The target is nitrogen regulatory protein P-II, from bacteria.

Target sequence: MQDIRKVEIIIDTFHVQDALDILDQVKVSGYTVIKDTSGKGDRGIYCSDLDCNFTSSYIMTVCINEKQLDLLVELITPLLKKVGGMCLVGDAKWVIH

Starting nanobody, numbered sequentially along the chain: QVQLVESGGGLVQPGGSLRLSCAASGIDISDDLVGWYRQAPGKQRELVARSLKGGLTFYADSVKGRFTISRDNDKSTVYLQMNSLKPEDTAVYYCNIYEFDEDTGTFDESWGQGTQVTVSS

All structures and binding effects here are computed rather than measured, so they may be mistaken.

## Variant 1: D31N, L33M, F100W

In the binder's CDR1, D31 makes a backbone hydrogen bond to target Q25, and L33 lies against target Q25 and L75. F100, in CDR3, rests on target K27. What happens with D31N, L33M and F100W together?

Result: The variant scores below the starting design, which remains the current lead. No reliable binding arrangement emerges, so the contacts cannot show whether the lost charge, the more flexible methionine or the larger ring is responsible.

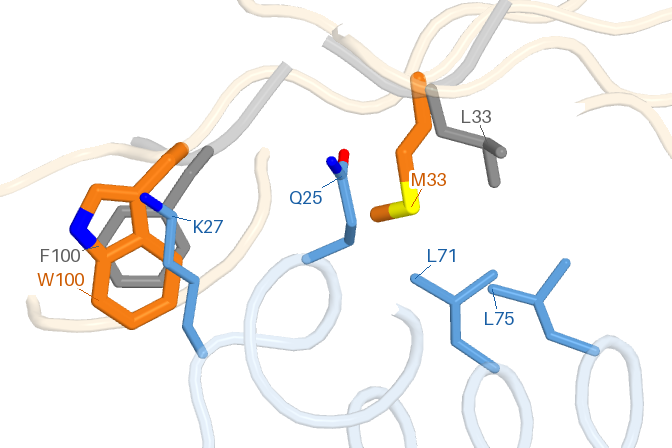
L33M and F100W near target Q25, K27, L71 and L75, with old side chains in gray, new ones in orange and target residues in blue. These views use one predicted model apiece and draw its polar contacts as dashes; a bond that most other predictions lack is treated as absent in the text.

## Variant 2: T106N

The binder's T106, in CDR3, only grazes target K67. How does T106N, which supplies an amide, compare?

Result: Predicted affinity is lower, and the change is dropped. N106 hydrogen-bonds to target N65, and binder Y37 and L47 reach target E74. However, binder D31 loses its bond to Q25, L33 leaves L75, and L52 trades I22 for L75. The new bond may not repay this rearrangement along the target's helices.

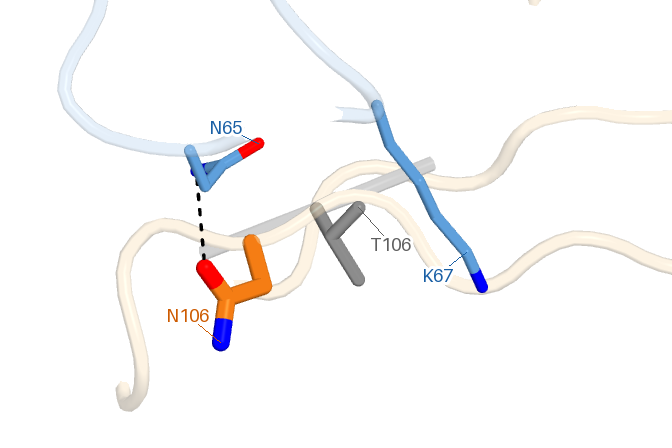
T106N with target N65 and K67.

## Variant 3: L52Q, F58W, T106D

In CDR2, binder L52 sits against target I22 and Q25, while F58 covers target P78 and L79. T106 brushes target K67. What do L52Q, F58W and T106D do?

Result: This combination is predicted to bind worse and is set aside. Q52 touches target L75 instead, W58 keeps only P78, and D106 merely skims N65 and K67. Binder L56 also loses target D18 and I22. Reduced nonpolar cover over I22 and L79 is a plausible cause, though no change is isolated.

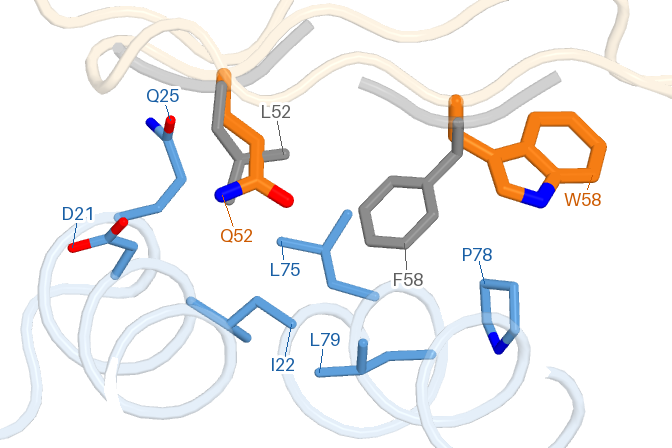
L52Q and F58W with target D21, I22, Q25, L75, P78 and L79.

## Variant 4: L56W

Binder L56, in CDR2, lies against the helical target residues D18 and I22. How does the larger ring of L56W fare?

Result: It scores below the current lead and is not kept. W56 retains both neighbors and adds target D21, but the gains and losses elsewhere repeat those of variant 2, including the lost bond from binder D31 to target Q25. The bulk probably nudges the binder into a less favorable fit.

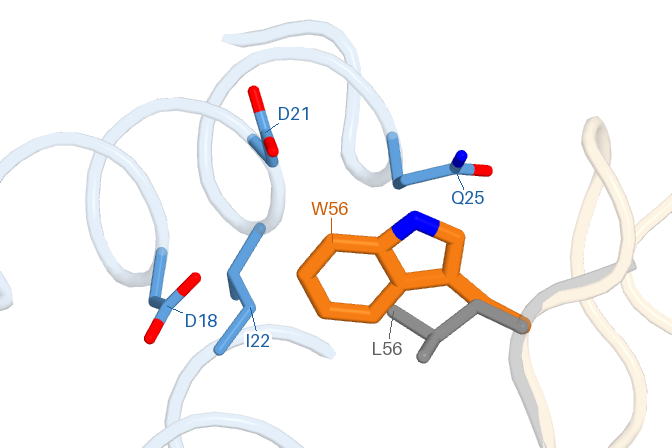
L56W with target D18, D21, I22 and Q25, the old binder superimposed on the new pose.

## Variant 5: D32L, Y98R, T106D

All three binder positions make only light contact: D32 with target Q25, Y98 with target K67, L71 and E74, and T106 with K67. What follows from D32L, Y98R and T106D?

Result: Predicted affinity is higher, and this becomes the current lead. R98 forms a salt bridge with target E74 and D106 forms one with K67, while L32 stays peripheral. Binder E99 now pairs with target K27, and F100 settles against target I64 and Q68. Matching CDR3's charges to the target likely helps, but credit cannot be divided. T106D made no such bridge in variant 3, so its surroundings seem to matter.

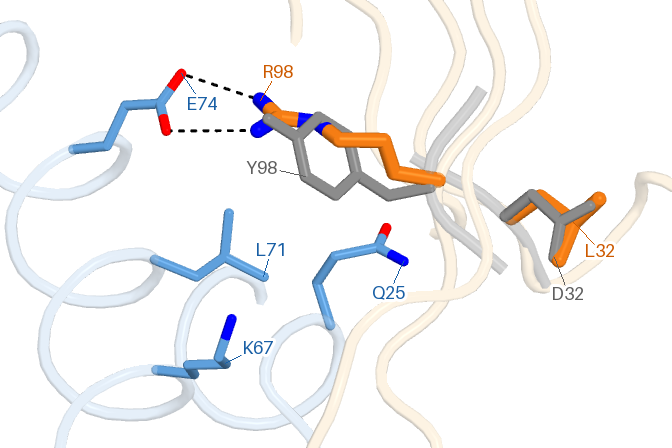
Y98R and D32L with target Q25, K67, L71 and E74.

## Variant 6: R50G

Binder R50, in CDR2, forms a salt bridge with target E74 and leans against E74 and L75. What is the effect of removing its side chain with R50G?

Result: The change is predicted to be very harmful, so R50 stays. G50 has no lasting contact and the binder shifts, with K53 losing side-on contact with target D24 and Q25 and F58 leaving L79. A new hydrogen bond from binder Y37 to E74 does not compensate. Arginine probably anchors this region through both charge and length.

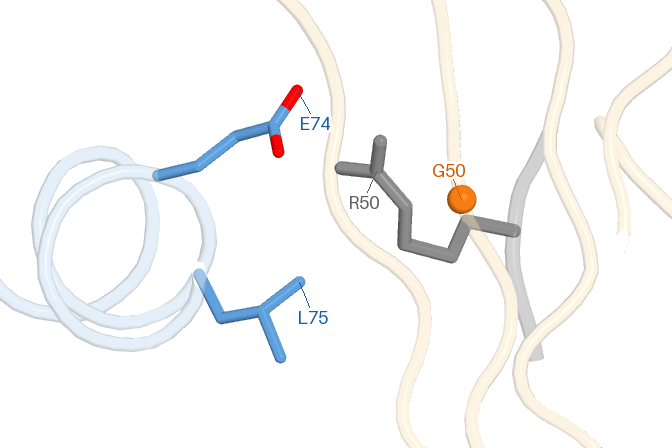
R50G with target E74 and L75.

## Variant 7: L32E, L56A, F107H

Binder L32 brushes target Q25, L56 meets target D18 and I22, and F107 in CDR3 rests against target K67 and L71. How do L32E, L56A and F107H compare with the current lead?

Result: The variant scores far below it and is discarded, with no dependable model of the complex. Each change removes nonpolar surface, which may matter at I22 or L71, but no contacts are available to confirm this.

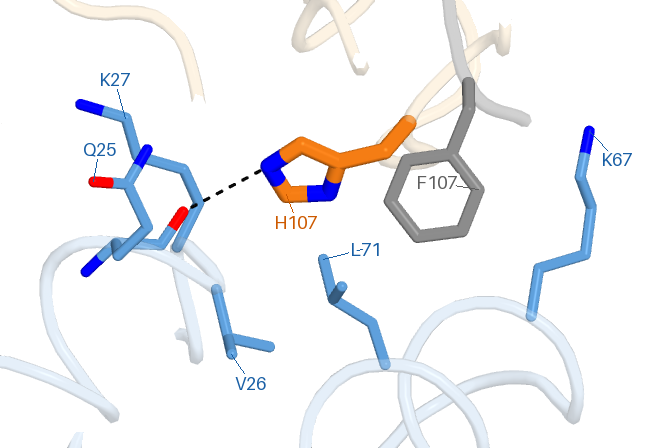
F107H with target Q25, V26, K27, K67 and L71.

## Variant 8: L52S, R98N, F107P

Binder L52 contacts target I22 and Q25, R98 pairs with target E74, and F107 meets target K67 and L71. What comes of L52S, R98N and F107P?

Result: The design is predicted to bind much worse, and the current lead stands. Its placement on the target is uncertain. Serine offers little nonpolar surface, asparagine cannot form a salt bridge, and proline restricts the backbone, so any of them could contribute.

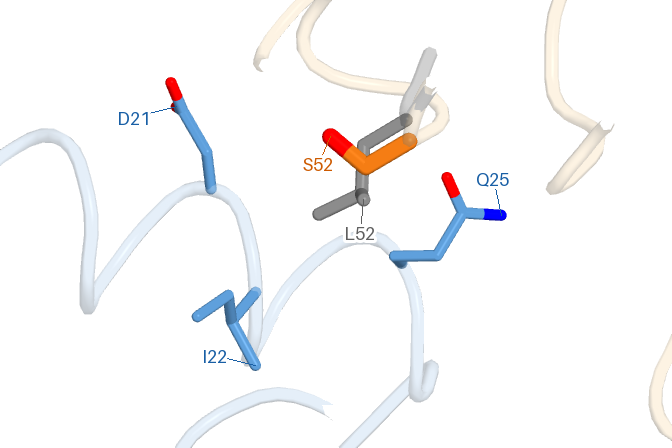
L52S with target D21, I22 and Q25, the variant superimposed on the earlier design's pose.

## Variant 9: L52M

Binder L52 nestles against I22 and Q25 on a target helix. What happens when L52M alone substitutes another nonpolar residue of similar size?

Result: Predicted affinity is far lower, and leucine is retained. The modelling yields no trustworthy complex, leaving the cause open. Hydrophobicity alone appears insufficient here, and leucine's particular branched shape may be what fits.

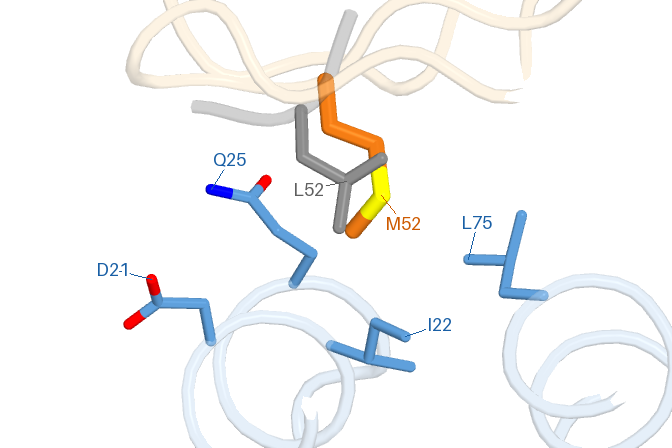
L52M with target D21, I22, Q25 and L75.

## Variant 10: L33F, R98S, F100I

Binder L33 touches target Q25 and L75, and R98 pairs with target E74. F100 lies against target I64 and Q68 and makes a backbone hydrogen bond to K27. How do L33F, R98S and F100I fare?

Result: Together they are predicted to be very harmful, and none is kept. With no credible docking to inspect, crowding at position 33, the missing charge at 98 and the missing ring at 100 all remain possible explanations.

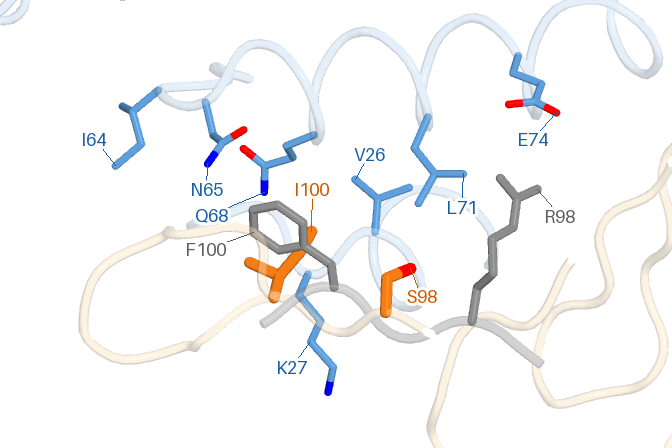
F100I and R98S with target V26, K27, I64, N65, Q68, L71 and E74.

## Variant 11: L33T, L52T, E102D

Binder L33 and L52 both meet target Q25, and reach L75 and I22 respectively. E102, in CDR3, forms a salt bridge with target K27. What do the shorter side chains of L33T, L52T and E102D do?

Result: The variant scores far below the current lead and is dropped. Its binding position is unresolved. Threonines may cover the helices poorly, and aspartate may fall short of K27, but these effects cannot be separated.

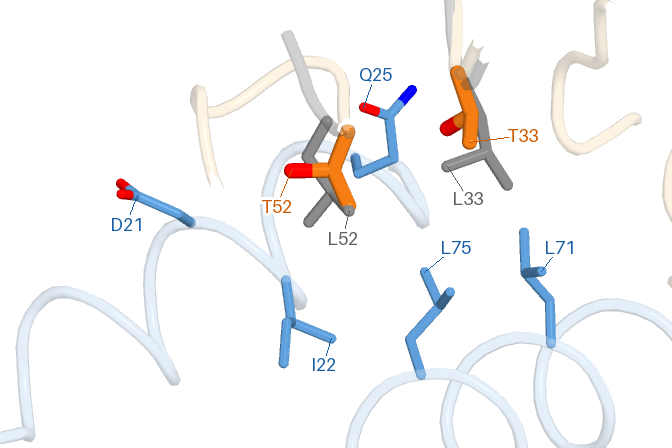
L33T and L52T with target D21, I22, Q25, L71 and L75, the variant superimposed on the earlier design's pose.

## Variant 12: G54S

Binder G54, in CDR2, has no consistent contact with the target. What does adding a small polar side chain with G54S do?

Result: The change is predicted to be helpful, and the variant becomes the current lead. S54 sits against target D21 and hydrogen-bonds to it. A hydroxyl is a natural partner for a carboxylate, and serine is probably small enough to add this bond without displacing its neighbors.

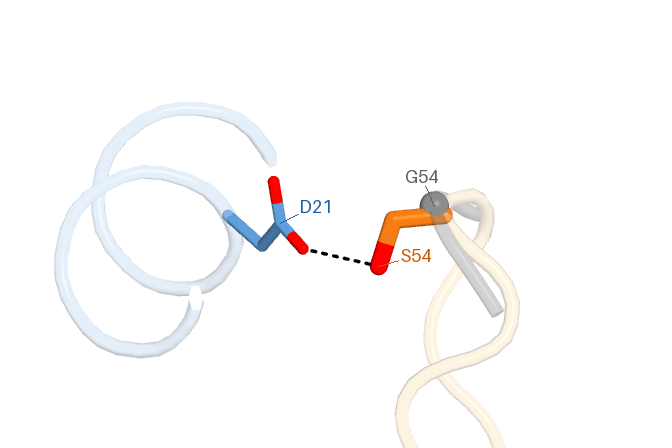
G54S with target D21.

## Variant 13: L32I, L52I, F58L

Binder L32 grazes target Q25, L52 now touches target D21, I22 and Q25, and F58 covers target P78 and L79. What is the effect of L32I, L52I and F58L, all of which stay nonpolar?

Result: The design is predicted to bind much worse and is not carried forward. Both isoleucines keep their predecessors' neighbors, and L58 even adds target L75, so the local contacts explain little. Elsewhere, binder D31 loses its bond to Q25, and K53 leaves target D24 and approaches the like-charged K27. Small differences in shape may unsettle the wider interface.

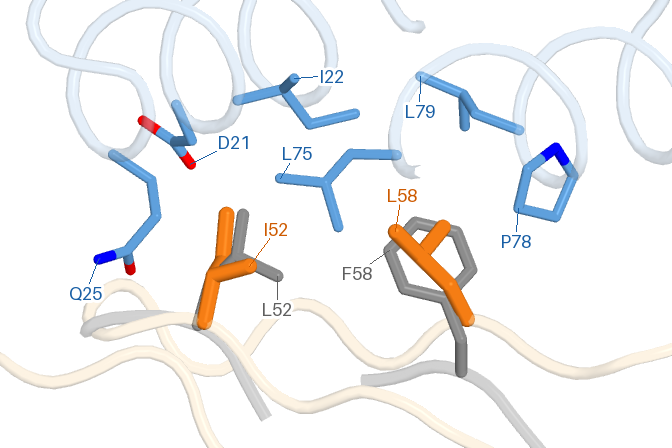
L52I and F58L with target D21, I22, Q25, L75, P78 and L79.

## Variant 14: T57K, D103E, F107V

Neither binder T57 in CDR2 nor D103 in CDR3 holds a contact with the target, while F107 lies against target K67 and L71. How do T57K, D103E and F107V compare?

Result: The variant scores above the current lead and replaces it. K57 and E103 remain unengaged, V107 keeps K67 but leaves L71, and binder E102 gains contact with target K27. The contacts do not clearly explain the gain, and no single change earns the credit. An aromatic ring at 107 does appear dispensable.

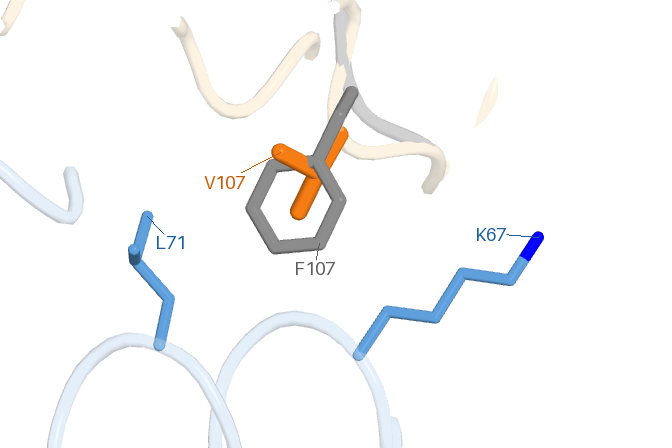
F107V with target K67 and L71.

## Variant 15: S54G, F100L, D106L

Binder S54 hydrogen-bonds to target D21, and D106 pairs with target K67. F100 touches target I64, N65 and Q68, with a backbone bond to K27. What follows from S54G, F100L and D106L?

Result: Predicted affinity is much lower, so the current lead is unchanged. G54 only skims D21, and L106 disengages. L100 keeps the backbone bond and Q68 but trades I64 and N65 for V26. Undoing variant 12 probably costs something, and the lost salt bridge and ring may add to it.

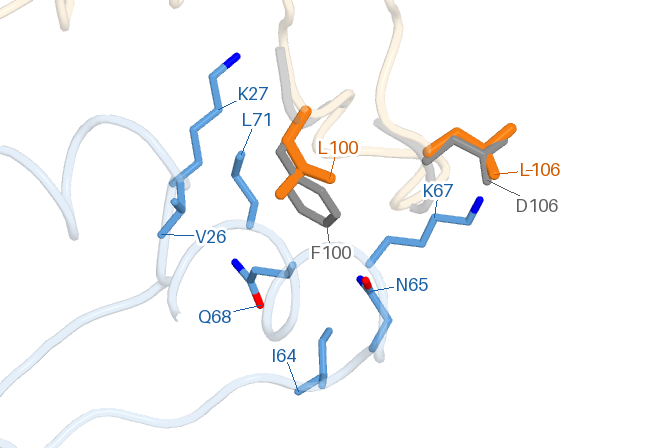
F100L and D106L with target V26, K27, I64, N65, K67, Q68 and L71.

## Variant 16: K53V

Binder K53, in CDR2, lies along target D24 and Q25 and makes a backbone hydrogen bond to Q25. What happens with the short, branched side chain of K53V?

Result: The variant is predicted to bind far worse, and lysine stays. No convincing bound arrangement is found, so the reason is uncertain. Valine lacks lysine's reach and its positive charge near D24, and may suit this loop's backbone less well.

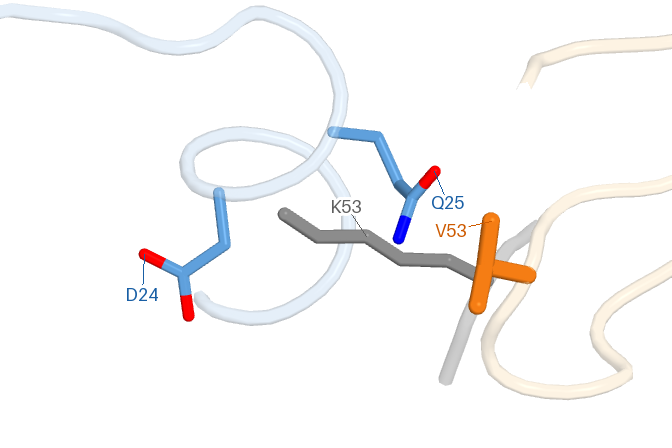
K53V with target D24 and Q25.

## What the predictions favor

The best design is variant 14, which carries D32L, G54S, T57K, Y98R, D103E, T106D and F107V. It scores far above the start, and its interface is modelled with confidence.

Final sequence: QVQLVESGGGLVQPGGSLRLSCAASGIDISDLLVGWYRQAPGKQRELVARSLKSGLKFYADSVKGRFTISRDNDKSTVYLQMNSLKPEDTAVYYCNIREFDEETGDVDESWGQGTQVTVSS

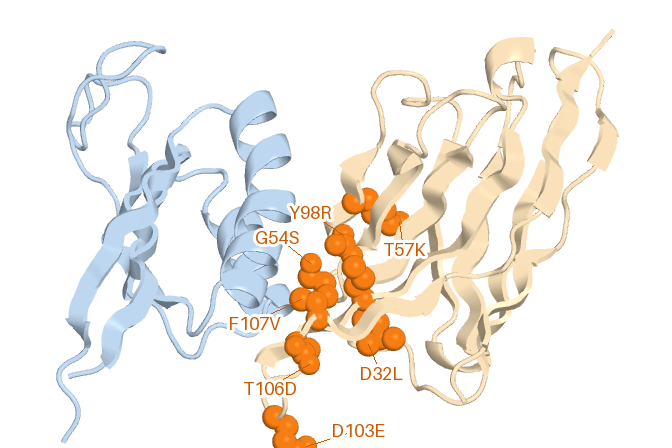
The final complex, with the target in pale blue, the binder in pale orange and side chains that differ from the start as orange spheres.

Along the target's helices, the predictions favor closely fitted nonpolar side chains: binder L52 and L56 at target I22, L33 at Q25 and L75, and F58 at P78 and L79. Leucine at 52 looks especially particular, since every variant replacing it scores lower, including methionine alone. Evidence for L33 and F58 comes only from combined changes.

Around this patch, they favor complementary charges and hydrogen bonds. Single changes support binder R50 at target E74, K53 along D24 and Q25, and a small hydroxyl at 54 for D21. Combined changes point to R98 at E74, acidic residues at 99 and 106 for K27 and K67, and F100 against I64, N65 and Q68. Valine suffices at 107.

The predictions argue against reshaping L52, shortening R50 or K53, and placing tryptophan at 56 or asparagine at 106. A new local contact tends not to pay when it disturbs the binder's hold around target I22, Q25 and L75.